# Fitting a nanobody to ribonuclease P protein component 4

The target is ribonuclease P protein component 4 from Cuniculiplasma, or possibly one domain of it. The binding site spans helices, strands and loops, with hydrophobic side chains lying beside polar and positively charged ones.

Target sequence: MKPNKNETRNVALKRIDYLYNLMNSESVVPKSEIVKQIEKLSVRFDITLSKNIKRSYCKNCKYPYEHNYRLRIKKGKVLVTCLNCNNIRRFDISH

Starting nanobody, 113 residues: DVQLVESGGGLVQPGGSLRLSCAASESLKGILLLAWYRQGPGEQRELVAVISLGEPQDYADSVKGRFTISRDNAKNMVYLLMSNLRPEDTAVYYCNRDEDGPWGQGTQVTVSS

Here is the predicted structure of the unmutated complex.
């Protein structure tokens, strides 16, 4: 018995939502591990993560931004610096 | 995706103040960045202020010290408090979360004696 592709993908989507809520709550699970699980599900099931999820953590160290980042406007773009690993991410919010 | 509706614009004299509001159709919790933009007559839209989910915020040099961005996640609102307004602040002001989102109608601010 095999679930069809849509059923397994729907389970993965629900798992991603659960993990995202766990990431934003108090938890004993290291938050970088939660982020890595979200990314693993996204790749495995070809799921495009929502902007809320994609923008909630540092792509370099996989740690949630939370309160560990700096924000600057430069050249019409927003720069977000992760204070955990000092990686700088540019958000082009003009278009 | 979240819809953002701007309001609070109007006609003010130079040196005056206005508070713009941006009402979200959904919870703002989980939205890392929210920003105000403006587009003056014959000009390109420019970033004015940005606020993050936490406390960090920043401003374009042209408005630093005069404008204050804030967010109220419980009310799903973003605000722009504009003080000491100048004629060059005349523009349609827009609220948006990212580069891909649709733009609202904006709210007109006119600074004129």
């Amino acid at each position: 018995m095999k679930p069809n592709k849509n059923e397994t993908r729907n389970v993965a989507l629900k798992r991603i939502d659960y993990l995202y809520n766990l990431m934003n709550s108090e938890s004993v699970v290291p938050k970088s591990e939660i982020v890595k699980q979200i990314e693993k599900l996204s790749v495995r099931f070809d799921i495009t993560l929502s902007k809320n999820i994609k923008r909630s953590y540092c792509k370099n160290c996989k740690y949630p931004y939370e309160h560990n980042y700096r924000l600057r406007i430069k050249k019409g773009k927003v720069l977000v610096t992760c204070l955990n690993c000092n990686n700088i991410r540019r958000f082009d919010i003009s278009h | 995706d979240v819809q953002l509706v701007e309001s609070g614009g109007g006609l003010v004299q130079p040196g005056g103040s206005l508070r713009l509001s941006c009402a979200a159709s959904e919870s703002l919790k989980g939205i890392l960045l929210l920003a105000w933009y403006r587009q003056g007559p014959g000009e390109q839209r420019e970033l004015v202020a940005v606020i993050s989910l936490g406390e960090p915020q920043d401003y374009a040099d042209s408005v630093k010290g005069r404008f204050t961005i804030s967010r109220d996640n419980a009310k799903n609102m973003v605000y722009l408090l504009m003080s000491n307004l100048r004629p060059e602040d005349t523009a349609v002001y827009y609220c948006n979360r990212d580069e891909d989102g649709p733009w609202g109608q904006g709210t007109q601010v006119t600074v004129s004696s």

Numbering runs sequentially along each chain rather than following an antibody scheme. The structures here are modeled, not measured, so every effect on binding is a prediction too.

At the start, the binder's L33, L47 and V50 cover hydrophobic strand residues of the target: L71, I73, V78 and F91. The binder's CDR2 runs past the target's Y69, while its CDR3 meets the helical K51, N52 and R55. Substitutions always refer to the binder.

## The helix and the hydrophobic strands

What does K29N/D98L do? The binder's K29 only grazes the target's N52, while D98 forms a salt bridge with K51 and rests against R55. This design is a poorer predicted binder, so the starting sequence stays. N29 finds no lasting partner, and L98 lies against the target's V78 and F91. That packing may not repay the loss of a polar residue beside the basic helix, though either substitution could be responsible.

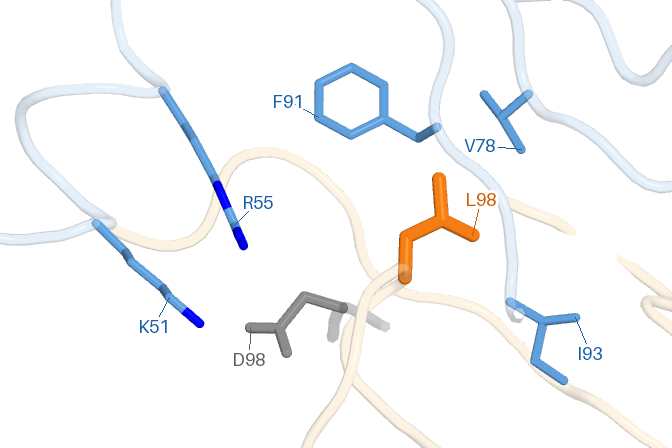
D98L near the target's K51, R55, V78 and F91, with the old side chain gray, the new one orange and target residues blue. Only one of the repeated predictions is pictured each time, with dashes for its possible hydrogen bonds; the description keeps to bonds found in a majority of the models.

How about L32F/E99V? The binder's L32 touches the target's R55 and Y65, and E99 touches I93. The pair is expected to give a stronger binder and becomes the best design so far. F32 keeps both contacts and adds Y69, V80 and F91, while V99 extends along I93, S94 and H95. The broad ring probably fills an aromatic patch more fully than leucine, although valine may share the credit.

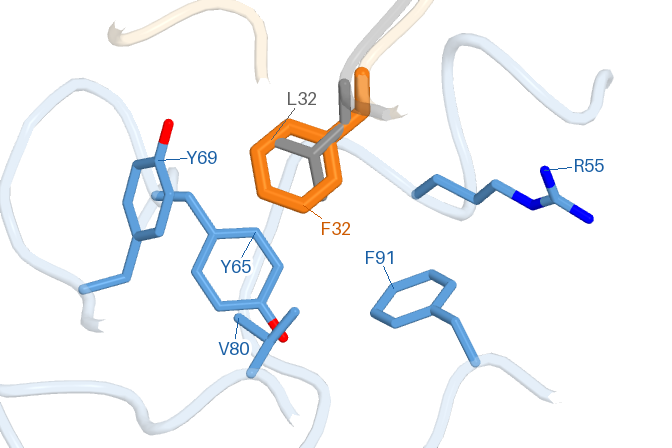
L32F among the target's R55, Y65, Y69, V80 and F91.

What follows from F32I/Q57V/R97M? Besides the F32 contacts just described, Q57 brushes the target's L71, and R97 hydrogen-bonds to N52 while sitting near the like-charged R55. By the score, this design is inferior and is set aside. V57 reaches L71 and I73, and M97 lies on K51 and N52, but I32 misses R55 and F91. Less coverage and the lost hydrogen bond plausibly outweigh any relief from charge repulsion.

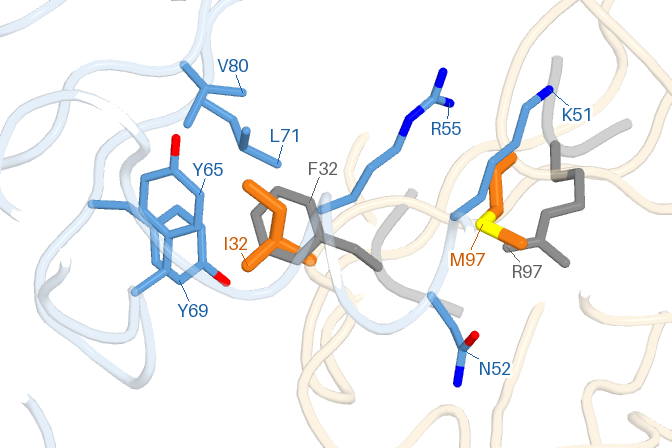
F32I and R97M with the target's K51, N52, R55, Y65, Y69 and V80.

## CDR2 and its neighbors

Does P56L matter? The binder's P56 sits against the target's Y69 and L71. With leucine, the design is a better predicted binder, and it is carried forward with L32F/E99V. L56 touches the same two residues, so the contacts do not explain the gain. Perhaps leucine fits that hydrophobic surface more closely, or removing proline lets the loop relax.

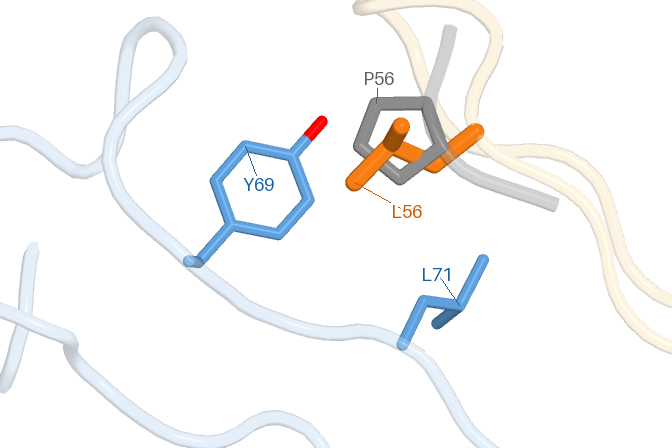
P56L beside the target's Y69 and L71.

What happens with V50R/S52M/D58S? The binder's V50 lies on the target's L71, I73 and V78, S52 hydrogen-bonds to Y69, and D58 touches R72 and bonds to the I73 backbone. A far weaker binder is expected, and the design is dropped. No reliable binding arrangement emerges, leaving no new contacts to interpret. A long, charged arginine probably suits the hydrophobic patch badly, but two hydrogen-bonding side chains are also replaced.

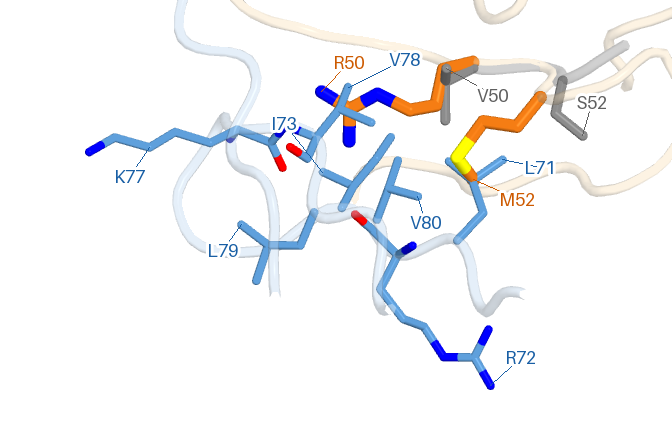
V50R and S52M laid onto the earlier design's pose, near the target's L71, I73, V78 and V80.

And V50I/D98S/G101A? V50 occupies that same patch, D98 now leans on the target's R55 and makes a backbone hydrogen bond with it, and G101 skims K51. The score is about level, so the best design so far stands. I50 keeps all three hydrophobic partners, S98 retains the backbone bond and touches I93, and A101 has no regular contact. These modest changes seem to preserve the essential chemistry.

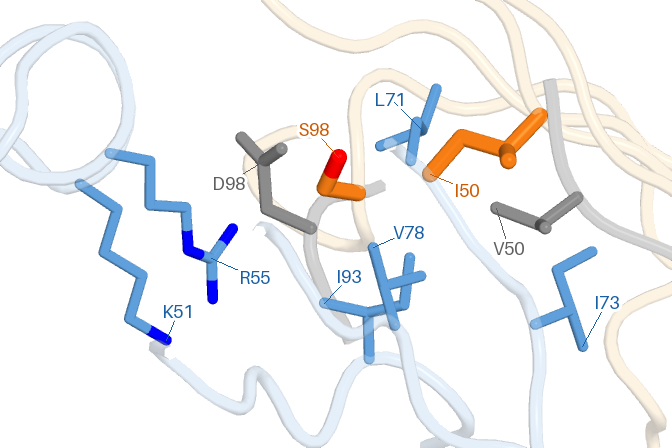
V50I and D98S with the target's K51, R55, L71, I73, V78 and I93.

## CDR3 and CDR1 around the helix

What does reversing a charge with D100K do? The binder's D100 forms salt bridges with the target's K51 and R55. Predicted binding is essentially unchanged, and the substitution is not adopted. K100 rests on the target's H95 instead, while the binder's W103 picks up S94. The salt bridges may be worth little here, as is common near water, or the new contacts may compensate.

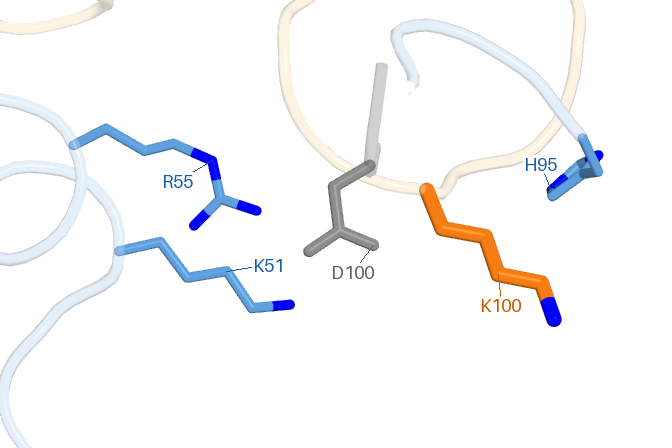
D100K with the target's K51, R55 and H95.

Next door, how does R97T fare? The binder's R97 lies along the target's K51 and hydrogen-bonds to N52. Threonine makes for a poorer predicted binder, so arginine stays. T97 loses both contacts and only just reaches I93. In this arrangement, the position appears to benefit from a side chain both long and polar, which neither threonine nor the earlier methionine offers.

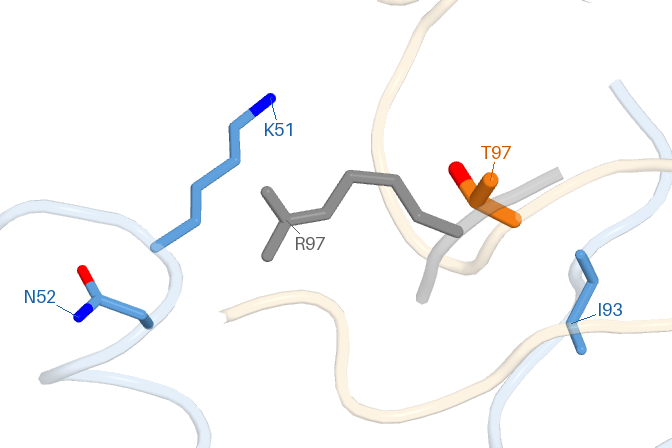
R97T with the target's K51, N52 and I93.

What of F32L/L33M/I51V? At this stage the binder's F32 covers the target's R55, Y65, Y69 and V80, L33 touches F91, and I51 grazes L71. This design is inferior by the score and goes no further. M33 spreads over L71, V78, V80 and F91, but L32 keeps only Y65, and V51 makes no persistent contact. Losing the ring is a likely cost, consistent with the earlier designs, though it is not tested alone.

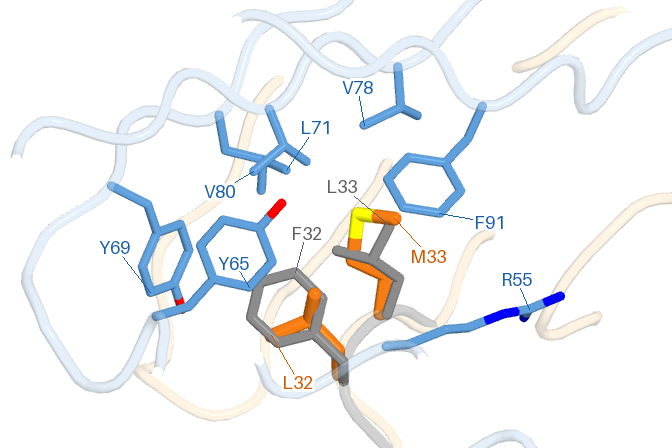
F32L and L33M with the target's R55, Y65, Y69, L71, V80 and F91.

Where does G30L/L33P/Y59F lead? The binder's G30 lightly touches the target's N52, L33 rests on F91, and Y59 skims I73. The result is expected to be a much weaker binder and is discarded. L30 gains Y20, P33 meets V78 and F91, and F59 remains marginal, while the D100 salt bridge to K51 disappears. Replacing a flexible glycine and adding a rigid proline may strain CDR1 in ways that added contacts cannot offset.

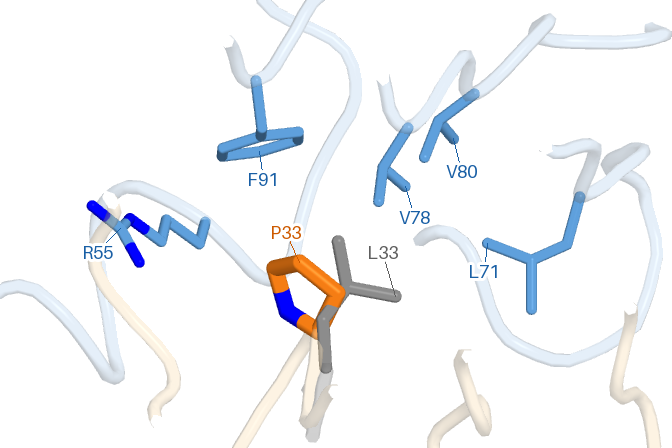
L33P near the target's L71, V78, V80 and F91.

Is D98N a meaningful change? The binder's D98 packs against the target's R55 and shares a backbone hydrogen bond with it. The amide version is a poorer predicted binder, and aspartate is retained. N98 keeps the bond but not the packing, and R97 lets go of N52. Negative charge may help beside this basic helix, yet the earlier design with serine holds level, so charge alone is an incomplete explanation.

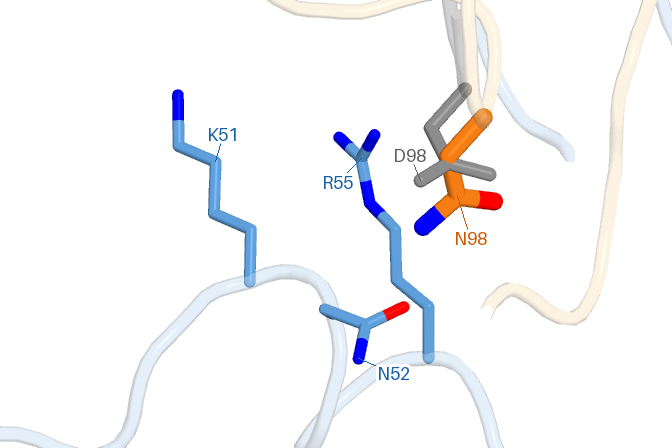
D98N beside the target's K51, N52 and R55.

## The strand surface and its flanking loops

What comes of L33W/N96R? The binder's L33 touches the target's F91, while N96 has no consistent partner. The score marks this design as inferior, and it is not kept. W33 covers L71, V80 and F91 and hydrogen-bonds to the R55 backbone, but R96 merely brushes S94. Meanwhile the binder's F32 trades R55, Y69 and V80 for S56 and a backbone bond with N52. Tryptophan seems to displace its neighbor without enough return in this setting.

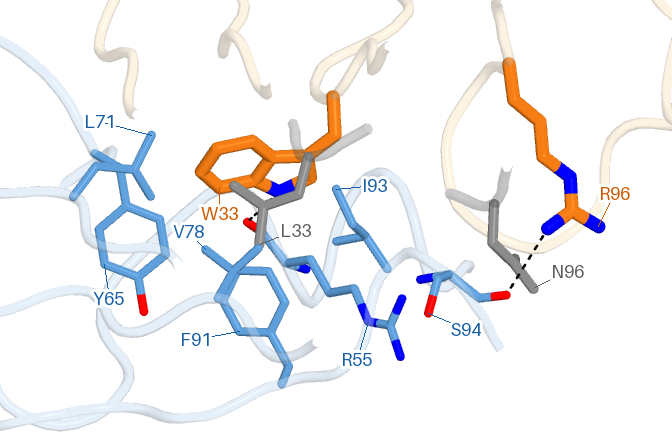
L33W and N96R with the target's R55, L71, F91, I93 and S94.

What about Y59F on its own? The binder's Y59 makes only glancing contact with the target's I73. The design is expected to bind about as well as before, and tyrosine stays. F59 is just as peripheral, suggesting that the hydroxyl matters little. This also points toward the CDR1 substitutions as the trouble in G30L/L33P/Y59F.

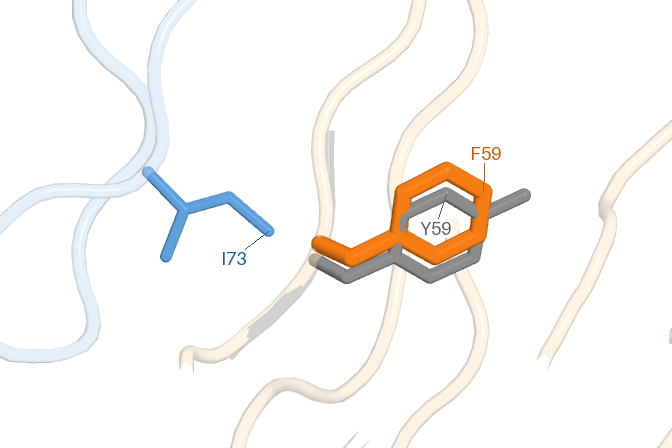
Y59F next to the target's I73.

How does G30F/F32S/D58N compare? The binder's G30 skims the target's N52, F32 covers R55, Y65, Y69 and V80, and D58 meets R72 and the I73 backbone. This is a far poorer predicted binder, leaving the best design so far in place. F30 lies on Y20, N21 and N24, S32 hydrogen-bonds to N52, and N58 bonds to the L71 backbone. The new polar contacts probably cannot replace the hydrophobic packing lost at position 32, although all three substitutions may contribute.

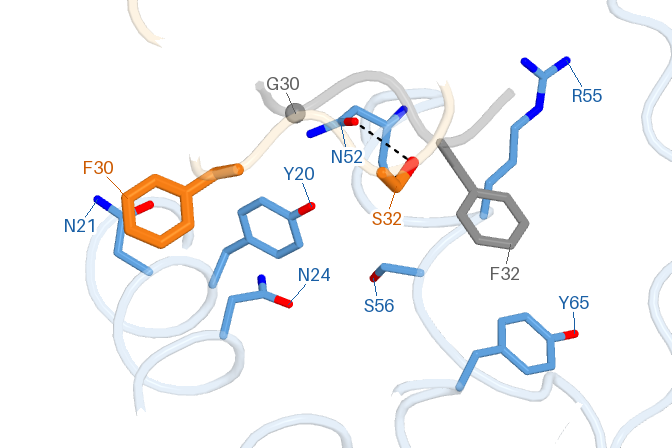
F32S and G30F with the target's Y20, N21, N24, N52, S56 and Y65.

What happens when L33W/N96R/D100K are combined? Again, the binder's L33 touches the target's F91, N96 lacks a partner, and D100 pairs with K51 and R55. Together they are superior by the score, and all three enter the best design so far. The binder shifts on the target. W33 now spans R55, L71, V80, F91 and I93 and bonds to the R55 backbone, R96 bonds to the S94 backbone, and K100 grazes S94. Since L33W/N96R alone loses ground and D100K alone is neutral, the gain depends on the combination. Releasing the D100 salt bridges may let tryptophan and arginine settle into place.

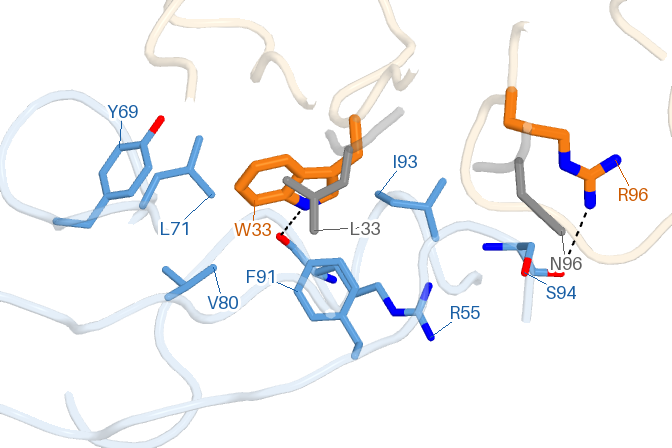
L33W and N96R with the target's R55, L71, V80, F91, I93 and S94.

From here, what does F32L/W33N/R96K do? The binder's F32 now touches the target's S56 and Y65 and makes a backbone bond with N52, W33 spans the strand surface, and R96 holds S94. The design is expected to be a far weaker binder and is left behind. L32 has no stable contact, N33 keeps only I93, and K96 moves to I93. Removing both aromatic rings likely empties much of the interface's center.

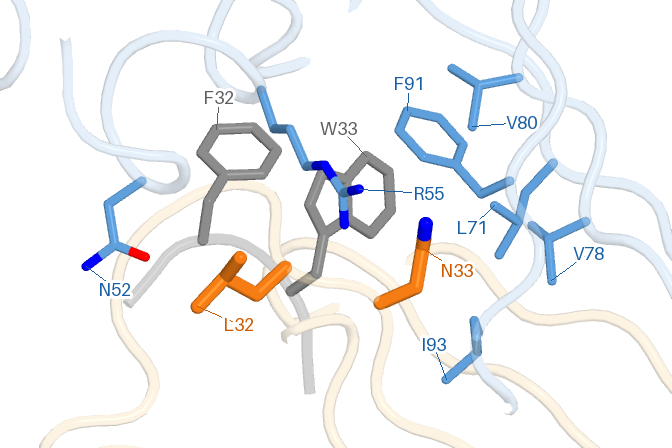
W33N and F32L with the target's N52, R55, L71, V80, F91 and I93.

And what is the effect of I31P? The binder's I31 hardly touches the target's N52. Proline leaves the design far inferior by the score, so isoleucine remains. The binder moves, and P31 lands on R55, S56, Y65 and Y69, but the backbone bonds from G30 to Y20 and N52, and from F32 to N52, all vanish. Proline restricts the backbone and has no amide hydrogen, so it probably disrupts the loop shape those bonds require.

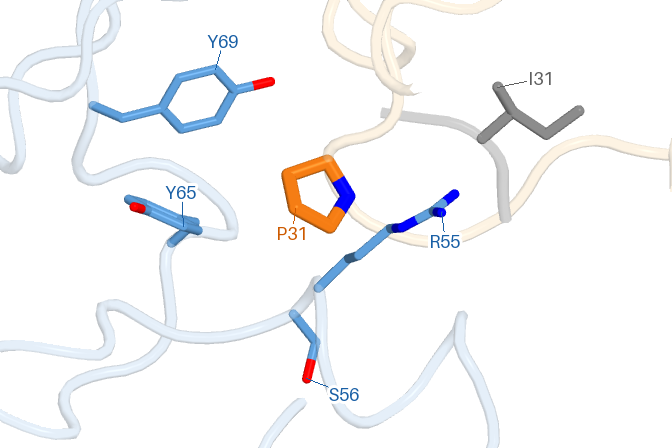
I31P with the target's R55, S56, Y65 and Y69, the old binder laid onto the new pose.

## The whole interface

The best design overall carries L32F/L33W/P56L/N96R/E99V/D100K. It is a far better predicted binder than the starting nanobody, and its interface is modeled with confidence.

Final sequence: DVQLVESGGGLVQPGGSLRLSCAASESLKGIFWLAWYRQGPGEQRELVAVISLGELQDYADSVKGRFTISRDNAKNMVYLLMSNLRPEDTAVYYCRRDVKGPWGQGTQVTVSS

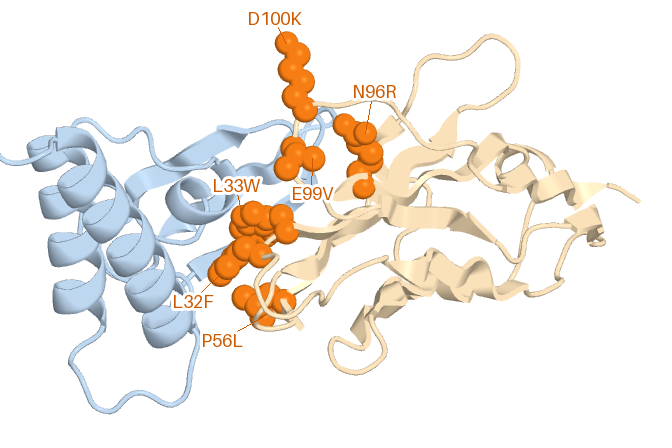
The whole final complex, with the target pale blue, the binder pale orange and side chains that differ from the start as orange spheres.

The predictions favor hydrophobic coverage of the target's L71, I73, V78, V80, F91 and I93. The binder supplies it with a large aromatic at position 33, a compact valine or isoleucine at 50, and L47. Alongside, phenylalanine at 32 meets the target's Y65, and leucine at 56 meets Y69.

Around that center, the models favor hydrogen bonds: the binder's G30 and F32 backbone to the target's Y20 and N52, S52 to Y69, D58 to the I73 backbone, Y37 to D92, and R96 to the S94 backbone. Tryptophan at 33 and arginine at 96 pay off only with D100K, and the starting salt bridges to K51 prove dispensable.

The predictions discourage proline at 31, and R97T and D98N each hurt in the earlier binding arrangement. Less directly, since these substitutions come in groups, they argue against proline at 33, bulk at 30, smaller side chains at 32 and a charge at 50. Above all, they favor a CDR1 that can lay its rings on the target while keeping its backbone bonded to the helices.